User: A loop methionine on the target, photoactive yellow protein, sits amid the side chains of an 89-residue minibinder.

Target: MTFVSAQFLSQIPSVDRGAADAQPYGVVQVDDQGVIKLYNKWESEMAGVPISTAEGSNFFTQVAACTNNRLVFGKFKDGVARNDLDTEFNYTFTYKMKPTNVRIRLLRHSPSGSNWVFVNMRTA

Starting binder: MSKKEKELKKEIIEIFEEMLELFKDPKFSEKYEEYFEKAPNEPVPYPAEEIKFILKKIRSGKSFKELGWDLEEVLKNVKNMKKIFDKLK

Structure prediction before any mutation:
Amino acid sequence: MTFVSAQFLSQIPSVDRGAADAQPYGVVQVDDQGVIKLYNKWESEMAGVPISTAEGSNFFTQVAACTNNRLVFGKFKDGVARNDLDTEFNYTFTYKMKPTNVRIRLLRHSPSGSNWVFVNMRTA
Amino acid sequence: MSKKEKELKKEIIEIFEEMLELFKDPKFSEKYEEYFEKAPNEPVPYPAEEIKFILKKIRSGKSFKELGWDLEEVLKNVKNMKKIFDKLK
């Protein structure tokens, strides 16, 4: 099982900012186009992007442009189109122009249609 | 902007422009995607859309300090990624 607990996942789509900020990893909710609805404290601190700047912006094309390719944004779009997305993989973010090894999980909660990006630090 | 900062900034721009040029070849784009689809443990190179976004920020007139970037660290990291791009040519 991954770094996102089954208990946390059971709260989707009802996760609010408080629940998201309690997690020791990045929690980002996006709409079907990738526009951020919820951007937690952990991800904001890792990215160096204020929450007020991030929410309302596109995660894949604006906040985390390093994911604007078929490897991440493409997987997200395909998953939304199929209403079926739960994939986890290693990736490297370039926030602040610094490569950072992460574990990313893309999840669509099919009953609600809510979309989530989870990000955790990955030791080498 | 200091003379040193201008020189390093110019070098960073040149490297990013060289990397972006490679994406004009559809075969390079295919090799890029195939290489990184396997989720290698190496740092992921900059996709074309990110490079465009970065160049826009650099050319906006904001200093690297205003962007929150360490100029010499940025240059080091970009050079390392360019080596990966050159392998994929």

How do they meet?

Model: That methionine, Met97, touches binder Phe16, Tyr46, Ile54, Trp69 and Val74. Binder helix 3 lies against target Ala65 and Cys66, and helix 2 against target Arg70 and Leu71. Every structure and binding effect here is computed, not measured.

User: What does the edit pair Asn41Asp/Glu50Lys do to the binder?

Model: Predicted affinity decreases sharply, and no reliable pose emerges. Loop residue Asn41 only grazes the target, but Glu50 in helix 3 rests on target Ala65 and Cys66 and hydrogen-bonds to Thr94. Lysine reverses the charge and cannot accept that bond, a possible cause.

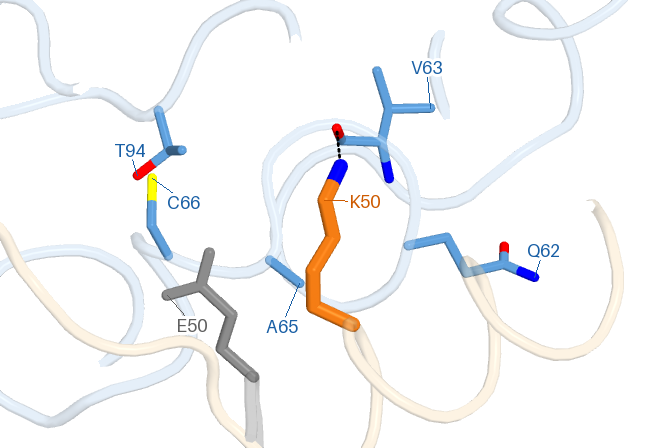
Glu50Lys near target Ala65, Cys66 and Thr94, with the old side chain gray, the new orange and the target blue. Dashes in these pictures mark polar contacts in a single prediction; the description keeps to bonds found in a majority of the models.

User: And Glu33Ala/Val74Tyr?

Model: The modelled interface deteriorates, leaving the placement uncertain. Alanine cannot keep helix 2's salt bridge to target Arg70, and tyrosine may crowd target Met97 where valine in helix 4 meets it.

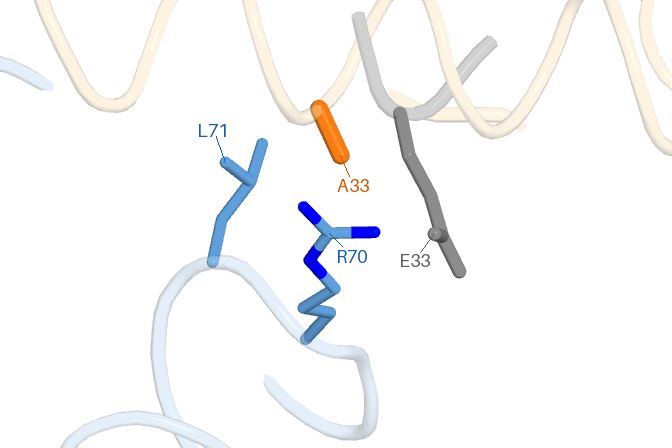
Glu33Ala beside target Arg70 and Leu71.

User: What about Glu37Asn/Gly68Trp?

Model: Predicted affinity is lower, with no dependable pose. Glu37 only brushes target Leu71, as Gly68 does Lys96, so contacts explain little. The binder loop may need glycine's flexibility.

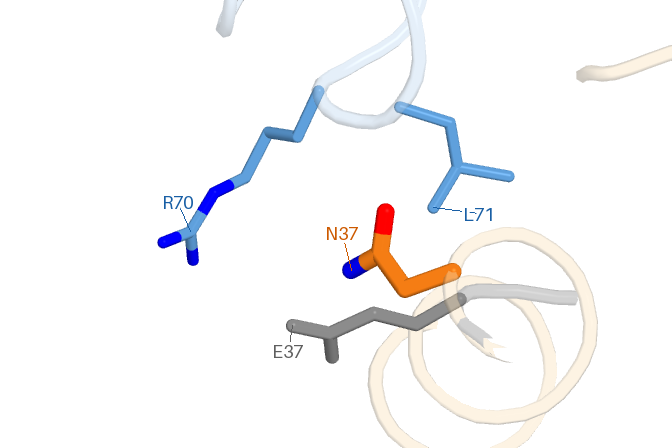
Glu37Asn, overlaid on the earlier pose, near target Arg70 and Leu71.

User: Tyr46Ser/Met81Glu?

Model: This step is predicted to impair binding severely, and the docking becomes uncertain. Serine lacks the ring that loop residue Tyr46 lays against target Thr94 and Met97, while glutamate puts a charge near target Pro99. Either could be responsible.

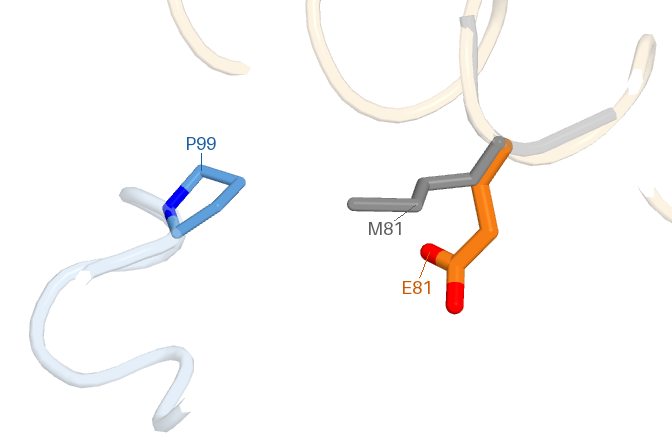
Met81Glu, overlaid on the earlier pose, near target Pro99.

User: How does Glu50Tyr/Phe53Gln fare in helix 3?

Model: Predicted affinity increases, so this replaces the start as the running best. Tyr50 keeps glutamate's contacts, adds packing against target Thr94 and Met97, and hydrogen-bonds to the Thr94 backbone. Gln53 bonds to the backbone of target Gln62, which phenylalanine hardly reaches. Elsewhere, binder Glu30 gains a salt bridge to target Arg70, though binder Phe16 leaves Met97. Both new side chains seem suited to exposed backbone, but their contributions cannot be separated.

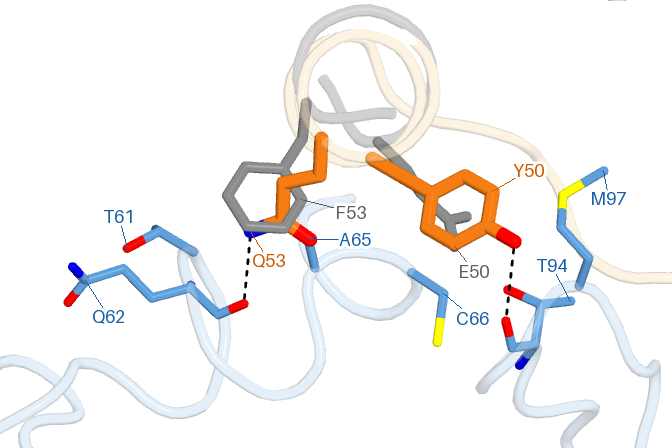
Glu50Tyr/Phe53Gln with target Gln62, Ala65, Cys66, Thr94 and Met97.

User: From there, Tyr46Arg/Val74Met?

Model: Predicted affinity is much lower, without a trustworthy pose. The ring against target Thr94 becomes a flexible cation, and the compact valine against target Met97 becomes longer. Either may spoil the fit.

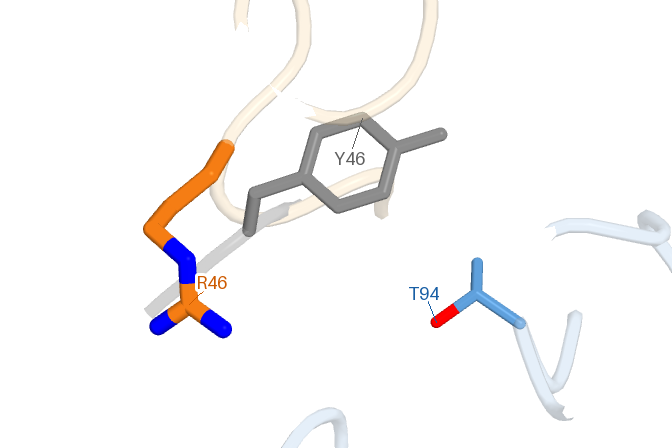
Tyr46Arg beside target Thr94.

User: What happens with Gln53Met/Asn77Phe?

Model: The modelled interface deteriorates greatly. Gln53 and helix 4's Asn77 hydrogen-bond to the target backbone at Gln62 and Met97, respectively. Their replacements merely lean on Ala65 and Met97, and some bonds to target Arg70 disappear. Nonpolar contact apparently cannot make up for the polar links.

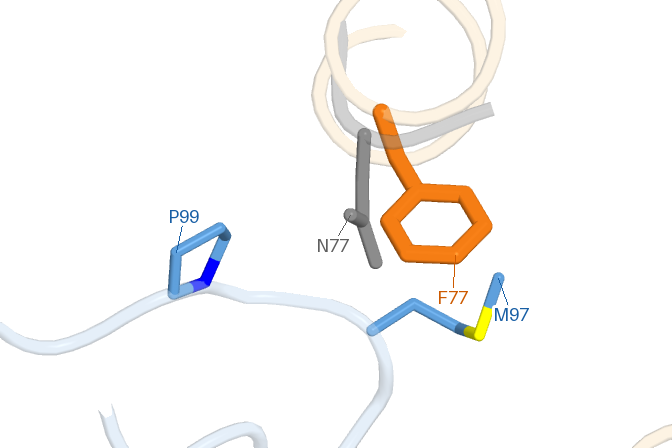
Asn77Phe with target Met97 and Pro99.

User: And Tyr50Val/Gln53Tyr?

Model: Predicted affinity decreases, and the binder shifts. Val50 scarcely reaches the target and loses tyrosine's hydrogen bonds to Thr94. Tyr53 takes up packing against target Thr94 and Met97, but binder Glu30 and Glu33 lose contacts with Arg70. Relocating the ring seems a poor substitute.

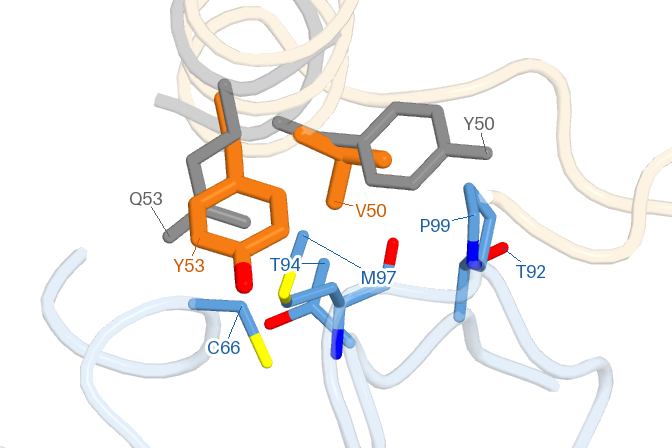
Tyr50Val/Gln53Tyr near target Cys66, Thr94 and Met97, with the old binder overlaid on the new pose.

User: Tyr46Phe alone?

Model: Predicted affinity is essentially unchanged. Either ring rests against target Thr94, suggesting the hydroxyl is dispensable. The running best keeps tyrosine.

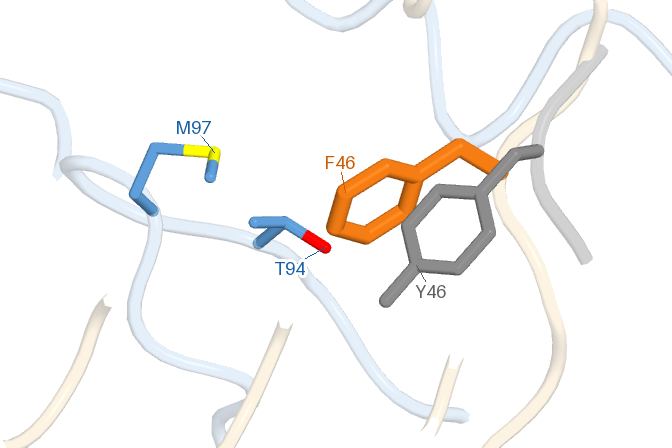
Tyr46Phe beside target Thr94 and Met97.

User: What about Pro43Glu/Gln53Pro?

Model: The pair is predicted to impair binding heavily, and no clear pose results. Loop residue Pro43 only skims target Thr92, though it may stiffen the binder. Proline at 53 cannot make glutamine's bond to target Gln62 and may kink helix 3.

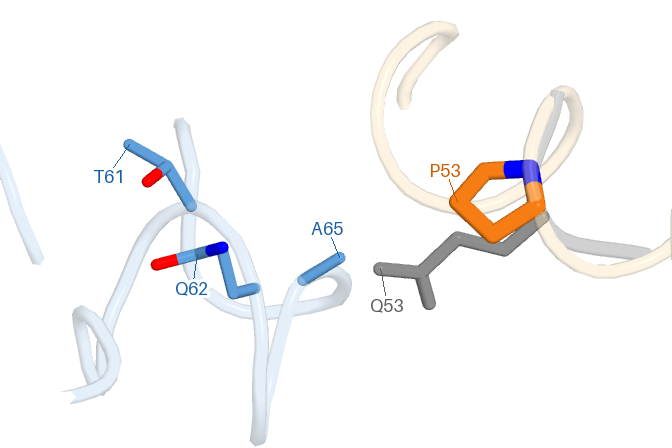
Gln53Pro, overlaid on the earlier pose, near target Thr61, Gln62 and Ala65.

User: Val44Met/Trp69Gln, in the loops?

Model: Predicted affinity decreases steeply, with the placement unresolved. Val44 fits against the target strand from Tyr91 to Thr94, and Trp69 covers target Lys96 and Met97. Methionine may be too long for the former spot, and glutamine too small and polar for the latter.

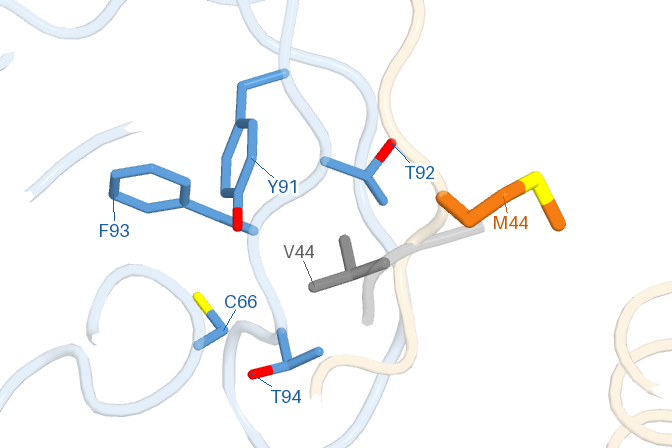
Val44Met with target Cys66 and Tyr91 through Thr94.

User: And Val44Glu/Gln53Tyr?

Model: The modelled interface deteriorates markedly. Glu44 gives up valine's strand packing for target Asn69 and Leu71, hydrogen-bonding to Asn69 and, through backbone, to Tyr91. Tyr53 loses the bond to target Gln62. The new bonds may not repay these losses or the cost of partly burying a charge.

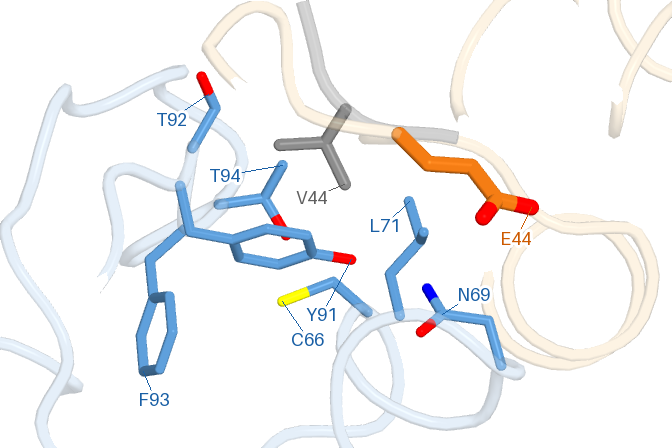
Val44Glu with target Asn69, Leu71 and Tyr91 through Thr94.

User: Gln53Arg by itself?

Model: Predicted affinity is far lower, and no convincing pose remains. Here position 53 alone is responsible. Long, charged arginine probably fits badly where neutral glutamine meets the backbone of target Gln62.

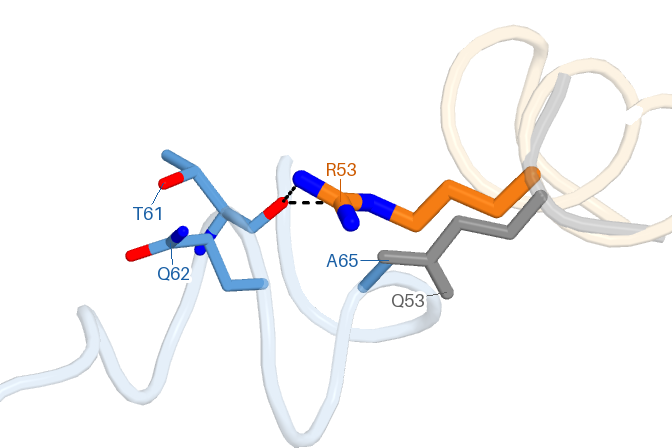
Gln53Arg near target Thr61, Gln62 and Ala65.

User: What does Ala48Pro/Val78Phe do?

Model: The modelled interface improves, and both edits join the running best. Position 48 in helix 3 has no stable target contact either way, and position 78 in helix 4 still only grazes target Met97. However, binder Phe16 returns to Met97, and binder Tyr50 bonds to that residue's backbone. The effect may be indirect, through the binder's internal packing or rigidity.

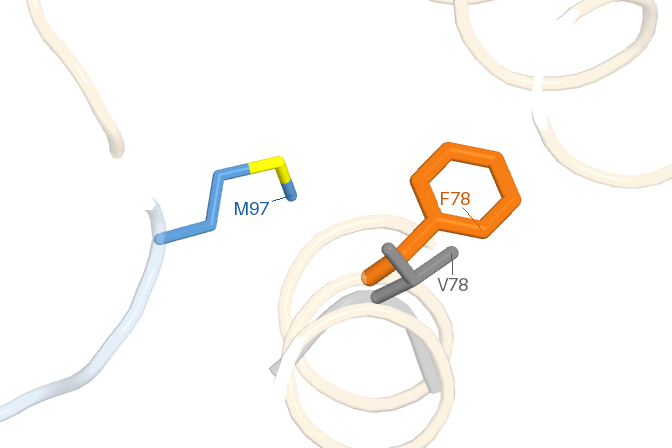
Val78Phe near target Met97.

User: Phe36Ile, in helix 2?

Model: This edit is predicted to improve binding and is carried forward. Both side chains touch target Asn69 and Leu71, but binder Tyr50 gains a hydrogen bond to the backbone of target Lys96. Smaller isoleucine perhaps lets the binder settle more snugly.

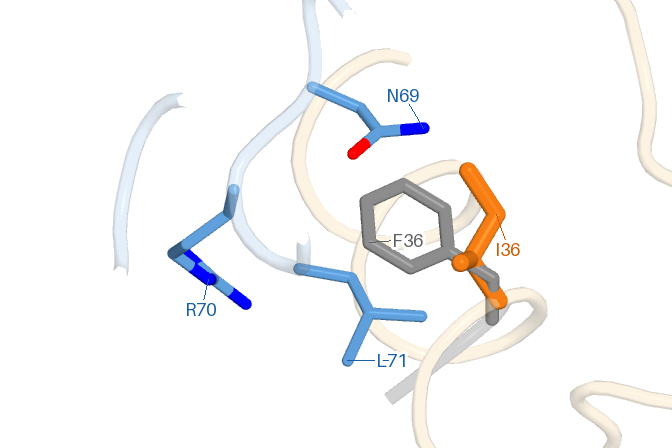
Phe36Ile with target Asn69, Arg70 and Leu71.

User: How about Glu34Asp/Asn77Leu?

Model: Predicted affinity decreases substantially. Asp34 in helix 2 gains a salt bridge to target Arg70, but Leu77, while touching target Met97 and Pro99, loses asparagine's backbone bond. Binder Phe16 and Tyr46 also leave Met97. These losses plausibly outweigh the new charge pair.

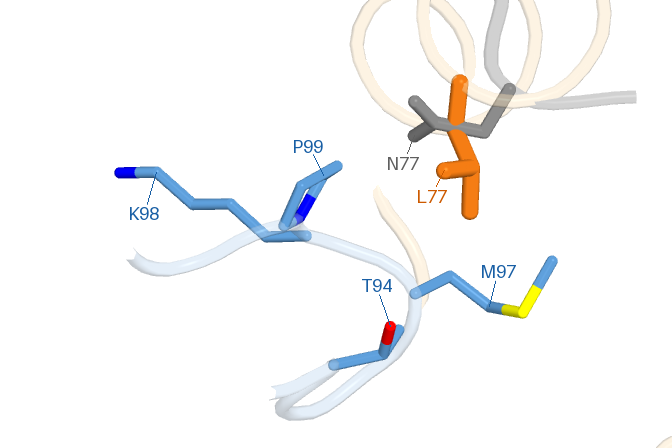
Asn77Leu with target Met97, Lys98 and Pro99.

User: Tyr50His/Asn77His?

Model: The modelled interface deteriorates badly. His50 keeps the packing and the backbone bond at target Thr94, but not the bonds at Lys96 and Met97, perhaps because it is shorter. His77 touches Met97 without asparagine's hydrogen bond. Polarity alone seems insufficient without matching geometry.

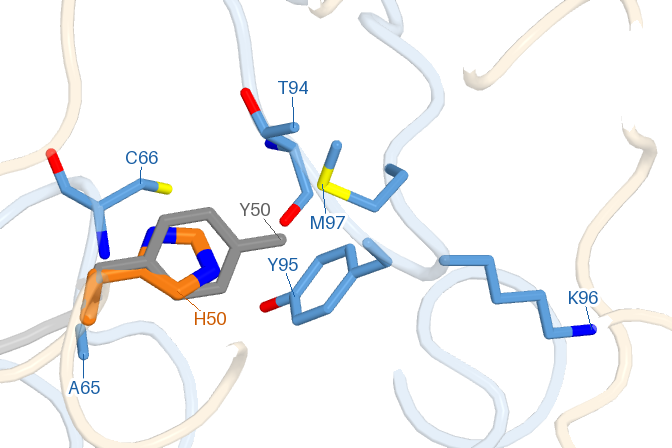
Tyr50His with target Ala65, Cys66 and Thr94 through Met97.

User: And Phe78Val?

Model: Predicted affinity is lower, so Phe78 stays. Neither side chain does more than brush target Met97, yet with valine, binder Phe16 loses Met97, Glu37 its salt bridge to Arg70, and Tyr50 its bond to Lys96. Since Pro48 remains, this reversal isolates a benefit from phenylalanine, probably as support behind the interface.

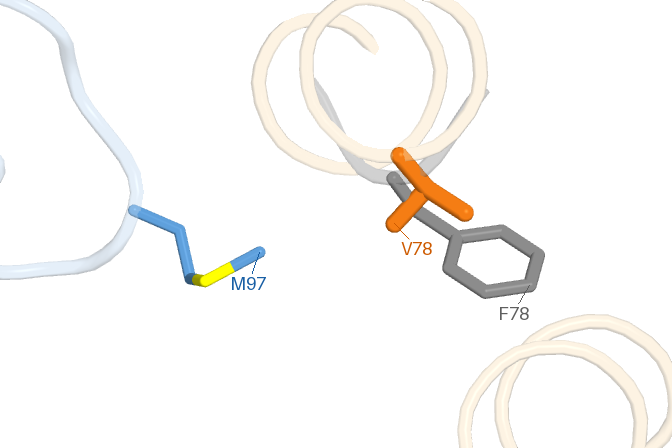
Phe78Val near target Met97.

User: Which design is best overall?

Model: The one carrying Phe36Ile/Ala48Pro/Glu50Tyr/Phe53Gln/Val78Phe, with a confidently modelled interface and far higher predicted affinity than the start.

Its sequence: MSKKEKELKKEIIEIFEEMLELFKDPKFSEKYEEYIEKAPNEPVPYPPEYIKQILKKIRSGKSFKELGWDLEEVLKNFKNMKKIFDKLK

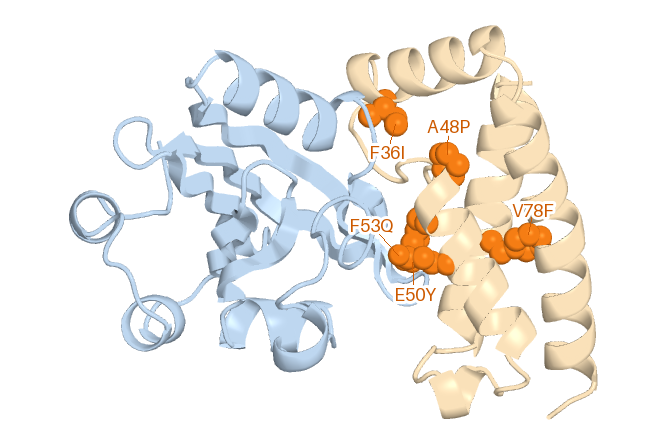
The whole final complex, with the target pale blue, the binder pale orange and changed side chains as orange spheres.

User: What does this target want from a binder?

Model: The predictions favor a hydrophobic cradle for target Met97, formed by binder Phe16, Tyr46, Ile54, Trp69 and Val74 and apparently supported by Phe78. Around it, they favor neutral side chains that hydrogen-bond to target backbone: Tyr50 to Thr94, Lys96 and Met97, Gln53 to Gln62, and Asn77 to Met97. They also favor compact valine at binder position 44, an aromatic ring at 46, isoleucine over phenylalanine at 36, and helix 2 glutamates facing target Arg70.

They argue against arginine at 53. Less certainly, because those edits come in pairs, they disfavor charges at 44 or 46, shorter side chains at 50, proline at 53, losing Trp69, and trading backbone hydrogen bonds for nonpolar bulk.